On the target, R91 stands out: a positive charge on a helix, which the starting binder meets with two acids from the first heavy-chain loop (CDR-H1), E31 and E33. The target is a response regulator from Oligoflexus sp., one of a family of bacterial signalling proteins typically switched by phosphorylation. Both the structures and the binding outcomes below were computed, the outcomes being judged from the predicted interfaces; nothing was measured.

Target: MGRILAVDDSEVILAELQTILKKDGHEVFVAPNGAAGVAMAQQVAPLDVIITDFNMPEMNGVELTQAIKKDSRFSQTSIVMLTTENSTELRKQGLDAGVRVWIVKPVHGESLCKVIGKLLKPKAA

The binder is an antibody Fv, numbered sequentially along each chain.

Starting design, heavy then light: VH: QVQLVQSGAEVKKPGSSVKVSCKASGYTSTEREIHWVRQAPGQGLEWIGYIMLDFGYIEYNQNFKDKATITADESTNTAYMELSSLRSEDTAFYFCARSDDAFGYWGQGTTVTVSS VL: DIQLTQSPSSLSASVGDRVTMSCKSSQSLLTSYINRNYLAWYQQKPGKAPKLLIYWADKLESGVPSRFSGSGSGTDFTLTISSLQPEDIATYYCHQRRGGHTFGGGTKLEIK

Backbone model:
Amino acid sequence: MGRILAVDDSEVILAELQTILKKDGHEVFVAPNGAAGVAMAQQVAPLDVIITDFNMPEMNGVELTQAIKKDSRFSQTSIVMLTTENSTELRKQGLDAGVRVWIVKPVHGESLCKVIGKLLKPKAA
Amino acid sequence: QVQLVQSGAEVKKPGSSVKVSCKASGYTSTEREIHWVRQAPGQGLEWIGYIMLDFGYIEYNQNFKDKATITADESTNTAYMELSSLRSEDTAFYFCARSDDAFGYWGQGTTVTVSS
Amino acid sequence: DIQLTQSPSSLSASVGDRVTMSCKSSQSLLTSYINRNYLAWYQQKPGKAPKLLIYWADKLESGVPSRFSGSGSGTDFTLTISSLQPEDIATYYCHQRRGGHTFGGGTKLEIK
Repeated sequence: MGRILAVDDSEVILAELQTILKKDGHEVFVAPNGAAGVAMAQQVAPLDVIITDFNMPEMNGVELTQAIKKDSRFSQTSIVMLTTENSTELRKQGLDAGVRVWIVKPVHGESLCKVIGKLLKPKAA
Repeated sequence: QVQLVQSGAEVKKPGSSVKVSCKASGYTSTEREIHWVRQAPGQGLEWIGYIMLDFGYIEYNQNFKDKATITADESTNTAYMELSSLRSEDTAFYFCARSDDAFGYWGQGTTVTVSS
Repeated sequence: DIQLTQSPSSLSASVGDRVTMSCKSSQSLLTSYINRNYLAWYQQKPGKAPKLLIYWADKLESGVPSRFSGSGSGTDFTLTISSLQPEDIATYYCHQRRGGHTFGGGTKLEIK
């Protein structure tokens, strides 16, 4: 079970993610944009995973990642990008900002849940 | 040097299954996806799907989701594609490819022949 | 689904000729965020895997001869060979990755 925040400016995508992730046994929080995503993260900390869209007005998913990673409460929070964008340049910008996994839409629920499961497992040293 | 080496040619009967492997060697820091593409004799190219070798995220072309099962073994850098319930129209050349901004690296291809 | 239509389906030309071929997409392949077209061109010879020539519609892949060039944006794209060589006998495919992955039907190039 994980605590997951989904950030996307599409209500349809947020509803789909809630359905997929709650069915897999996770506690799910949602936000409709980057600024709301930052505020929600602060309100519901701690978080295990944040799933964010890239293309959002005013604060895109990479900028959201940068804002989250400045806060030490989220140093162990894994960031998953879920986006229609699929360029190597943007993927590199995401990785440099702290994105762990870059997934191109449309989302495939079973595969997403497998990724989340791997991100939630602690690795023994 | 990035290389993709595929398993050898297969001859199968209708109704059976086949598993093709694609071993990646060499290093690329920007791409972990292995894509599968088929080409029926005398025909064009058709994308089947991909897998992320590290996280196991899979996407299928909708036309293949009931035909193909893509898996991976991260410890050997190997992707697999299994084709089930083979029919004669599954006779094709099957390629794996690595993607970054395009398919820059391709396996040598594996011929699968389905004949009764 | 994004469909790609290539034309002509076959083409015959002489060594030294300038050759062009077309790829048309049912939807725009341009993303405004990075201002790039998610279109690539491949050369395939019989019995061989495709070889990448052009990516982002107009960027030449490393090691590809400079006689190859790509142009176009949005829905209409062209591959050009400025001076046809004997080794350019092949089938040429366009490929989009803006939404899923789709290949065009190919243009078979022959030399007289």

Around R91 the site divides in two. Heavy CDR-H2 covers a largely greasy patch, where F55 rests on target V101, V115, L119 and the carbon chain of K118, and Y57 reaches I103, H108, S111, L112 and V115. Heavy D101, in CDR-H3, hydrogen-bonds to T88. The light chain works the neighbouring loop and helix: Y33 and I34 lie against L90, T31 and Y38 hydrogen-bond to E85, and Y38 and R97 both hold N86.

### Heavy F55→W with light I34→L

Carrying F55→W and I34→L, the binder was predicted to attach to the target more firmly. Heavy W55 kept all of F55's contacts and added R100, while light L34 stayed on L90 much as I34 had. The larger aromatic surface of tryptophan probably suits this patch, though the two mutations were not separated. Both entered the parent sequence.

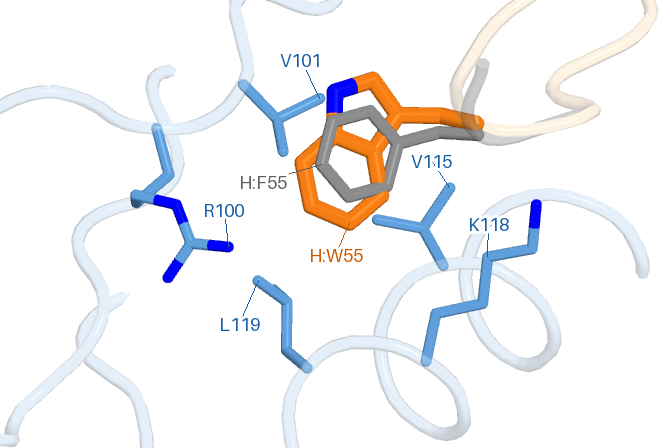
Heavy F55→W beside target R100, V101, V115, K118 and L119, with the old side chain in gray, the new one in orange and the target's residues in blue. Throughout, dashed lines are the polar contacts of just the one model drawn; the text goes by what most predictions agree on, which may be fewer bonds.

### Heavy G56→R with light Y38→W

The predicted effect of G56→R and Y38→W on binding was strongly negative. Heavy G56 had only grazed S111, K114 and K118, and light Y38 had held N86 through its side chain. The variant gave no interface reliable enough to read contacts from. Arginine puts a long side chain where glycine has none, so crowding may have contributed. The parent sequence stood.

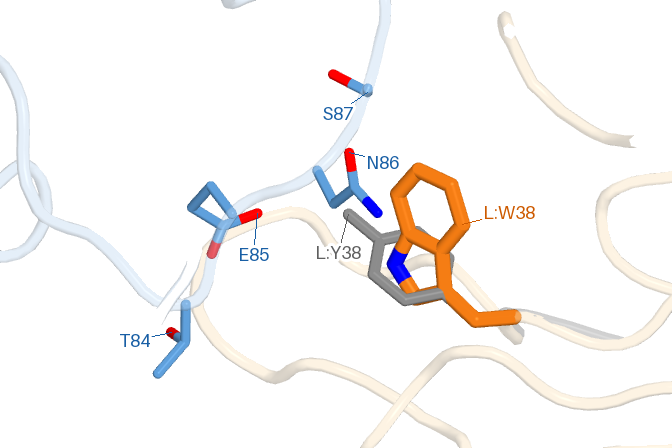
Light Y38→W near target T84, E85, N86 and S87, with the variant laid onto the earlier design's pose.

### Heavy Y57→R with light R97→E

Seemingly, this variant's affinity for the target was far lower than that of the parent sequence. Heavy Y57 had covered I103, L112 and V115 and hydrogen-bonded to the backbone of H108; light R97 had held N86. No dependable placement emerged to show what replaced them. A charged arginine is likely a poor stand-in for an aromatic ring on so greasy a surface, but R97→E reversed a charge at the same time. Neither mutation was kept.

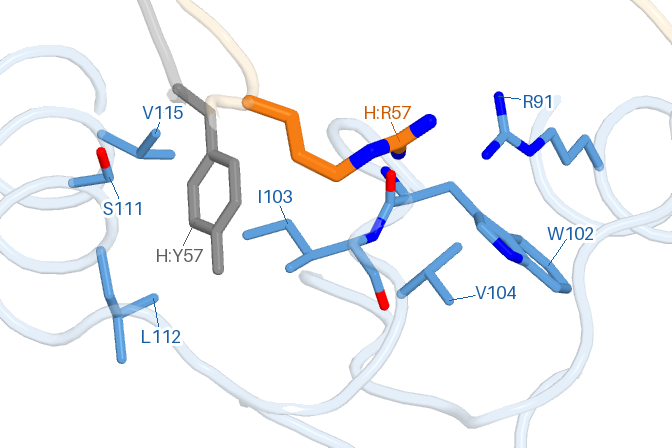
Heavy Y57→R near target R91, W102, I103, V104, S111, L112 and V115, with the variant laid onto the earlier design's pose.

### Heavy W55→F with light Y38→F

With W55→F and Y38→F, the binder was expected to attach far less firmly. Heavy F55 lost R100 but kept the rest of tryptophan's contacts. Light F38 still lay against N86 and also met S87, yet its hydrogen bond to the N86 backbone was gone, as phenylalanine has no hydroxyl. That loss may have mattered, even though heavy M52 gained contact with V101 and the backbone of heavy D101 a hydrogen bond to T88. The parent sequence kept W55 and Y38.

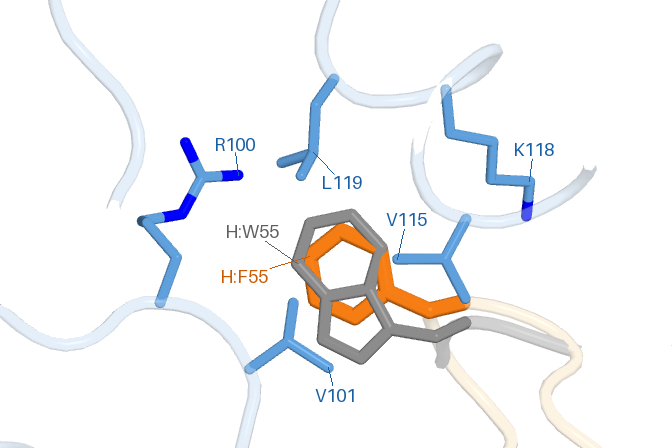
Heavy W55→F against target R100, V101, V115, K118 and L119.

### Heavy G56→L with heavy D100→F

The effect of G56→L and D100→F was predicted to be strongly negative. Both parent residues touched the target only lightly, G56 at S111, K114 and K118, and D100 at T88. The variant's interface could not be modelled with confidence, so its contacts say nothing. Both replacements are much bulkier, and the added size is a plausible problem. The variant was set aside.

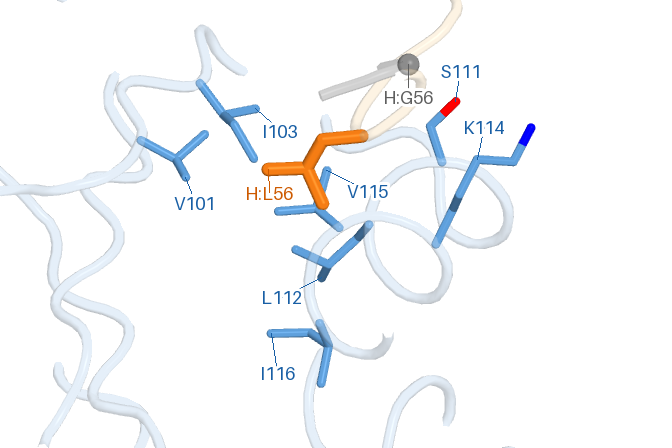
Heavy G56→L near target V101, I103, S111, L112, K114, V115 and I116, with the variant laid onto the earlier design's pose.

### Heavy E33→S with heavy G56→S

Seemingly, the affinity of this variant was much lower than the parent's. Heavy E33 had formed a salt bridge with R91, and serine carries no charge with which to replace it. That is the likelier cause, but G56→S changed the glycine position too, and the model offered no trustworthy pose to settle the matter. Both mutations were dropped.

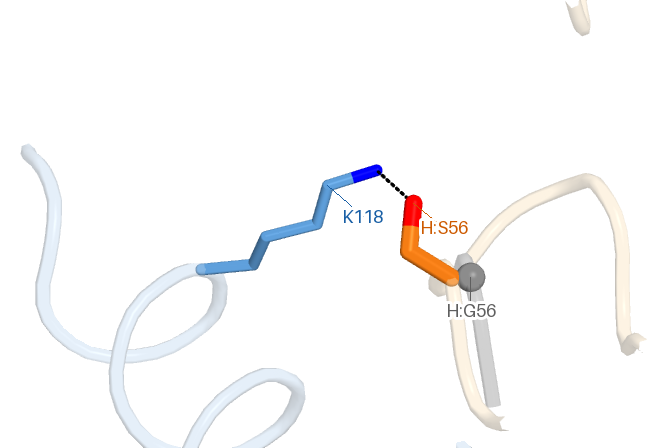
Heavy G56→S near target K118.

### Heavy Y57→H with heavy D101→G

Carrying Y57→H and D101→G, the binder was predicted to hold the target far less firmly. Histidine is a smaller, more polar ring than tyrosine, and so probably a weaker match for I103, L112 and V115. Glycine removed the whole side chain with which heavy D101 had hydrogen-bonded to T88. With two contact residues altered and no credible pose, the damage cannot be divided between them. The parent sequence was unchanged.

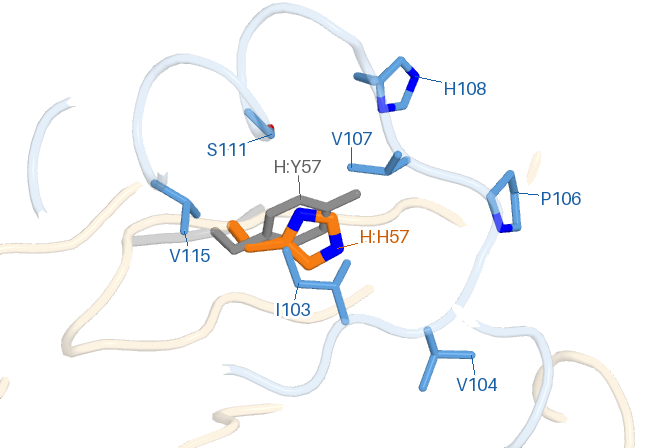
Heavy Y57→H near target I103, V104, P106, V107, H108, S111 and V115.

### Heavy D100→L with light L34→F

The computed effect of D100→L and L34→F on binding was strongly negative. The contacts do not show why. Heavy L100 grazed T88 just as D100 had, light F34 stayed on L90 and added E89, and heavy E74 even gained a salt bridge with K118. Extra contacts, evidently, did not guarantee a better prediction. Neither mutation was carried forward.

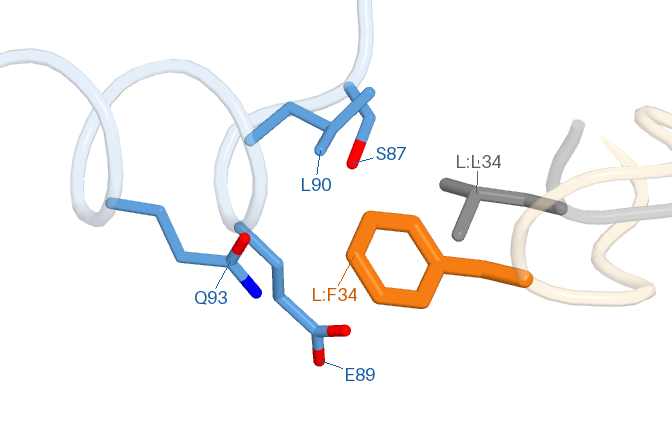
Light L34→F near target S87, E89, L90 and Q93.

### Heavy D54→N with light Y33→F

Seemingly, this variant's affinity was far below the parent's. Heavy N54 kept the hydrogen bond to K118, which comes from the binder's backbone, and light F33 still covered F54 and L90. Heavy M52 did lose its contact with I103, a small change beside so large a predicted drop. D54→N also removed a negative charge close to a lysine, which may have contributed. D54 and Y33 stayed.

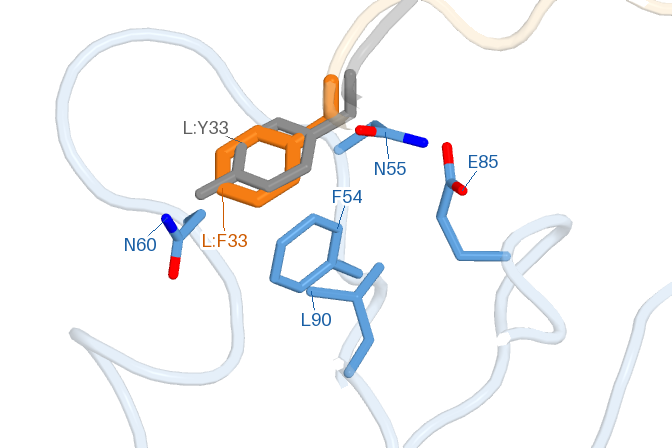
Light Y33→F near target F54, N55, N60, E85 and L90.

### Light T31→S with light S32→P

With T31→S and S32→P, the binder was predicted to attach more firmly. Light T31 had only brushed E85 in the parent sequence; S31 hydrogen-bonded to it. P32, like S32, had no steady contact with the target. Elsewhere, light R98 gained a salt bridge with E85, while R97 gave up its contacts with the N86 side chain. Firmer engagement of the acidic E85 is a reasonable explanation, though the neighbouring mutations were made together. Both joined the parent sequence.

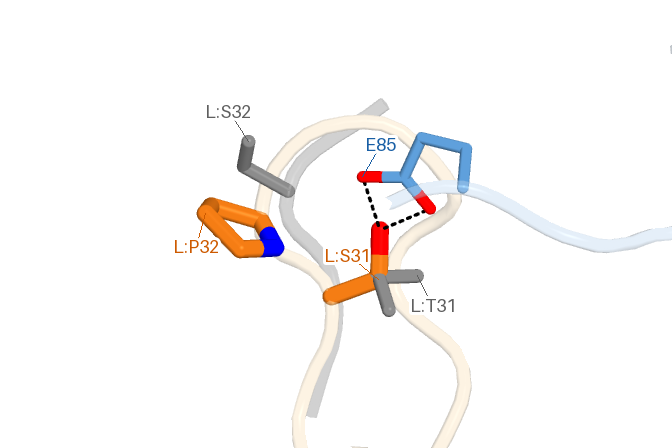
Light T31→S and S32→P beside target E85.

### Heavy T30→I with heavy E31→Y

The effect of T30→I and E31→Y was predicted to be neutral. Heavy I30, where threonine had made no steady contact, now lay on R91, K92 and L95. Heavy Y31 rested on R91 and hydrogen-bonded to the backbone of S87 and T88, whereas E31 had scarcely met R91 in the parent. Light R36 gained a salt bridge with E89, but heavy D100 lost its contact with T88. Gains and losses may have offset each other. The mutations were not adopted.

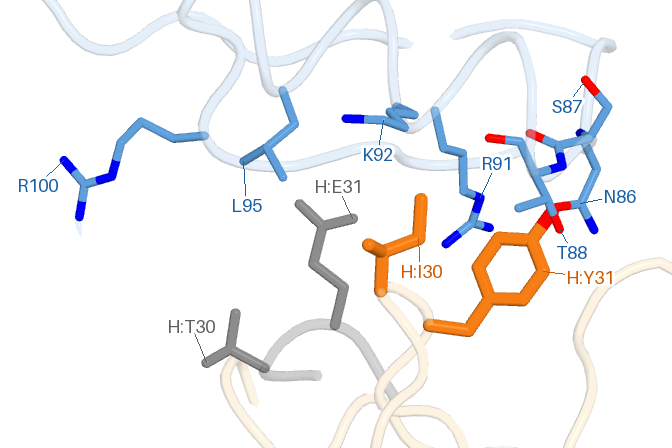
Heavy E31→Y and T30→I near target N86, S87, T88, R91, K92, L95 and R100.

### Heavy I58→T with light N37→S

Seemingly, this variant's affinity was about the same as the parent's. Heavy residue 58 hydrogen-bonds to S111 through its backbone, which survived the mutation, and the threonine side chain added a second bond to S111. Light residue 37 had no steady contact before or after, while light R98 gained a hydrogen bond to the backbone of T84. The extra polar contacts brought no predicted benefit, and the parent sequence remained.

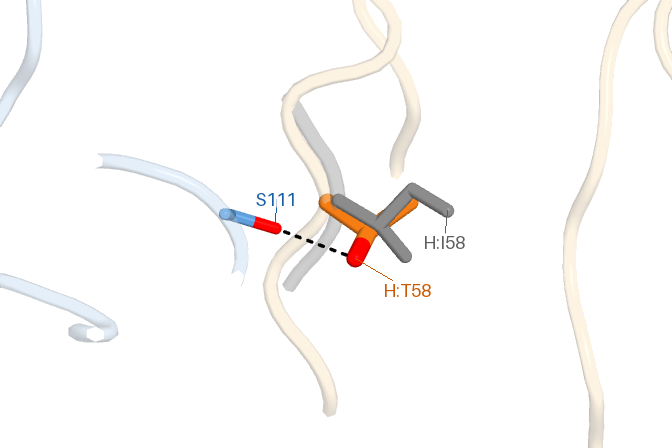
Heavy I58→T beside target S111.

### Light S31→G with light Y38→E

Carrying S31→G and Y38→E, the binder was expected to attach less firmly. Light G31 and E38 both lost steady contact with the target, taking away the hydrogen bonds to E85 and Y38's hold on N86. Glutamate beside the target's own E85 probably also meant repulsion. Light R36 gained a salt bridge with E89 and R97 a contact with N86, but light W56 came away from S87. S31 and Y38 were retained.

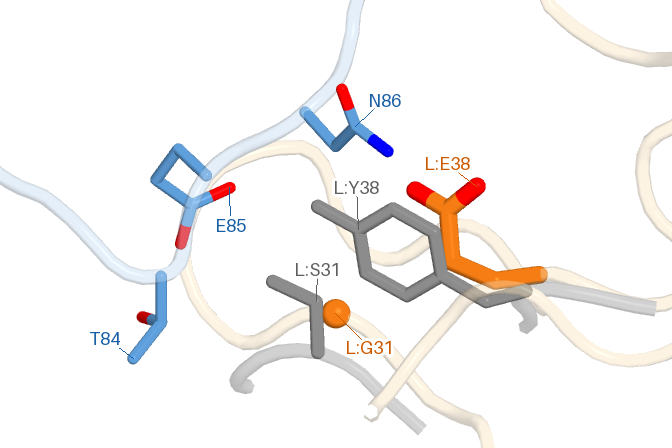
Light Y38→E and S31→G near target T84, E85 and N86.

### Heavy D101→Y with light Y38→R

The predicted effect of D101→Y and Y38→R on binding was strongly negative. Heavy D101 had hydrogen-bonded to both the side chain and the backbone of T88, and light Y38 to E85 and the backbone of N86. Neither replacement preserves the original chemistry: tyrosine lacks the compact acid, and arginine lacks the aromatic ring and hydroxyl. The new interface was too uncertain to interpret, and the variant was rejected.

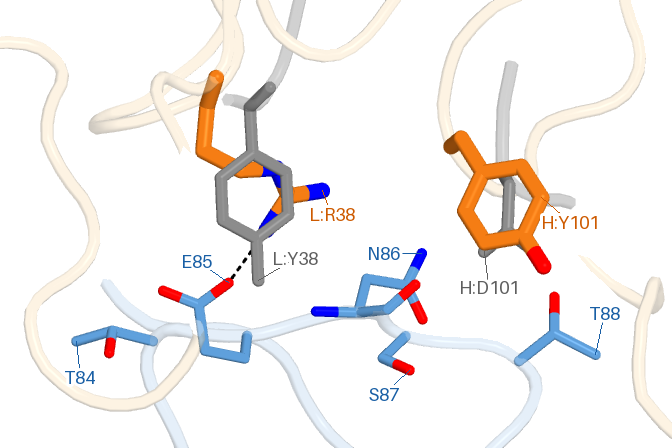
Light Y38→R and heavy D101→Y near target T84, E85, N86, S87 and T88.

### Heavy G56→A with light Y33→F

Seemingly, this variant's affinity was lower than that of the parent sequence. Heavy A56 grazed S111 and K118 as glycine had, and light F33 kept F54 and L90. Light R36 gained a salt bridge with E89, and heavy D100 lost T88, but both changes also accompanied the neutral T30→I and E31→Y variant. The contacts therefore leave the drop unexplained. G56 and Y33 stayed.

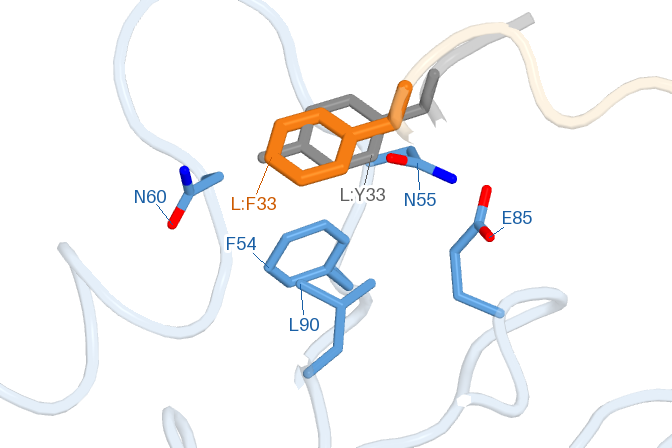
Light Y33→F near target F54, N55, N60, E85 and L90.

### Heavy W55→Q with light W56→T

With W55→Q and W56→T, the binder was predicted to attach far less firmly. The whole pose shifted: heavy Q55 lay on M40 instead of the patch from R100 to L119, and light T56 had no steady contact where W56 had met S87. Losing two broad aromatic side chains may have loosened the original placement. Neither mutation was accepted.

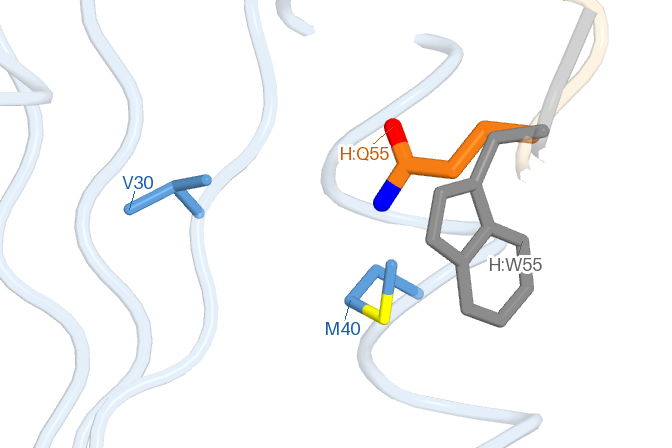
Heavy W55→Q near target V30 and M40, with the old binder laid onto the new pose.

### The best design

The overall best was the parent sequence with heavy F55→W and light I34→L, T31→S and S32→P. Its binding was predicted to be far better than the starting design's.

Final design, heavy then light: VH: QVQLVQSGAEVKKPGSSVKVSCKASGYTSTEREIHWVRQAPGQGLEWIGYIMLDWGYIEYNQNFKDKATITADESTNTAYMELSSLRSEDTAFYFCARSDDAFGYWGQGTTVTVSS VL: DIQLTQSPSSLSASVGDRVTMSCKSSQSLLSPYLNRNYLAWYQQKPGKAPKLLIYWADKLESGVPSRFSGSGSGTDFTLTISSLQPEDIATYYCHQRRGGHTFGGGTKLEIK

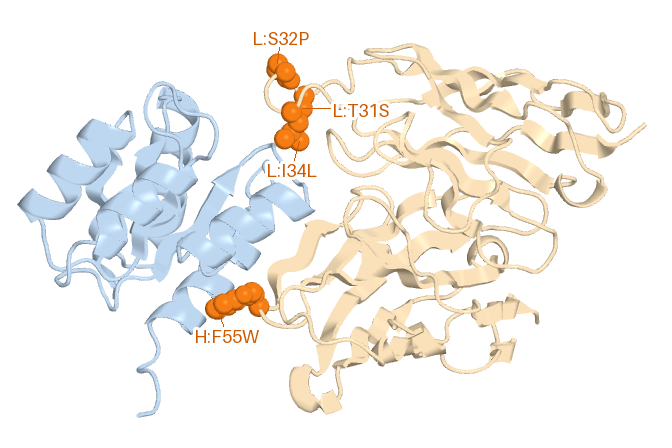
The whole final complex, with the target in pale blue, the binder in pale orange and the side chains that differ from the start as orange spheres.

### What this target wants from a binder

The predictions favor a large aromatic at heavy 55, with tryptophan ahead of phenylalanine and glutamine, and tyrosine at heavy 57, over the greasy patch around I103 and V115. Between them, G56 is best left alone: arginine, leucine, serine and alanine all accompanied losses. An acid at heavy 33 suits R91, and aspartate at heavy 101 suits T88. Heavy 31 and 58 appear more tolerant.

On the light chain, the predictions favor tyrosine at 38, where tryptophan, phenylalanine, glutamate and arginine all came with losses, and a small hydroxyl side chain at 31 to meet E85. Tyrosine at 33, leucine at 34, tryptophan at 56 and arginine at 97 also look worth keeping. Acids facing E85 are best avoided, as is bulk at heavy 100. Every variant paired two mutations, so these are leanings for each position, not proofs.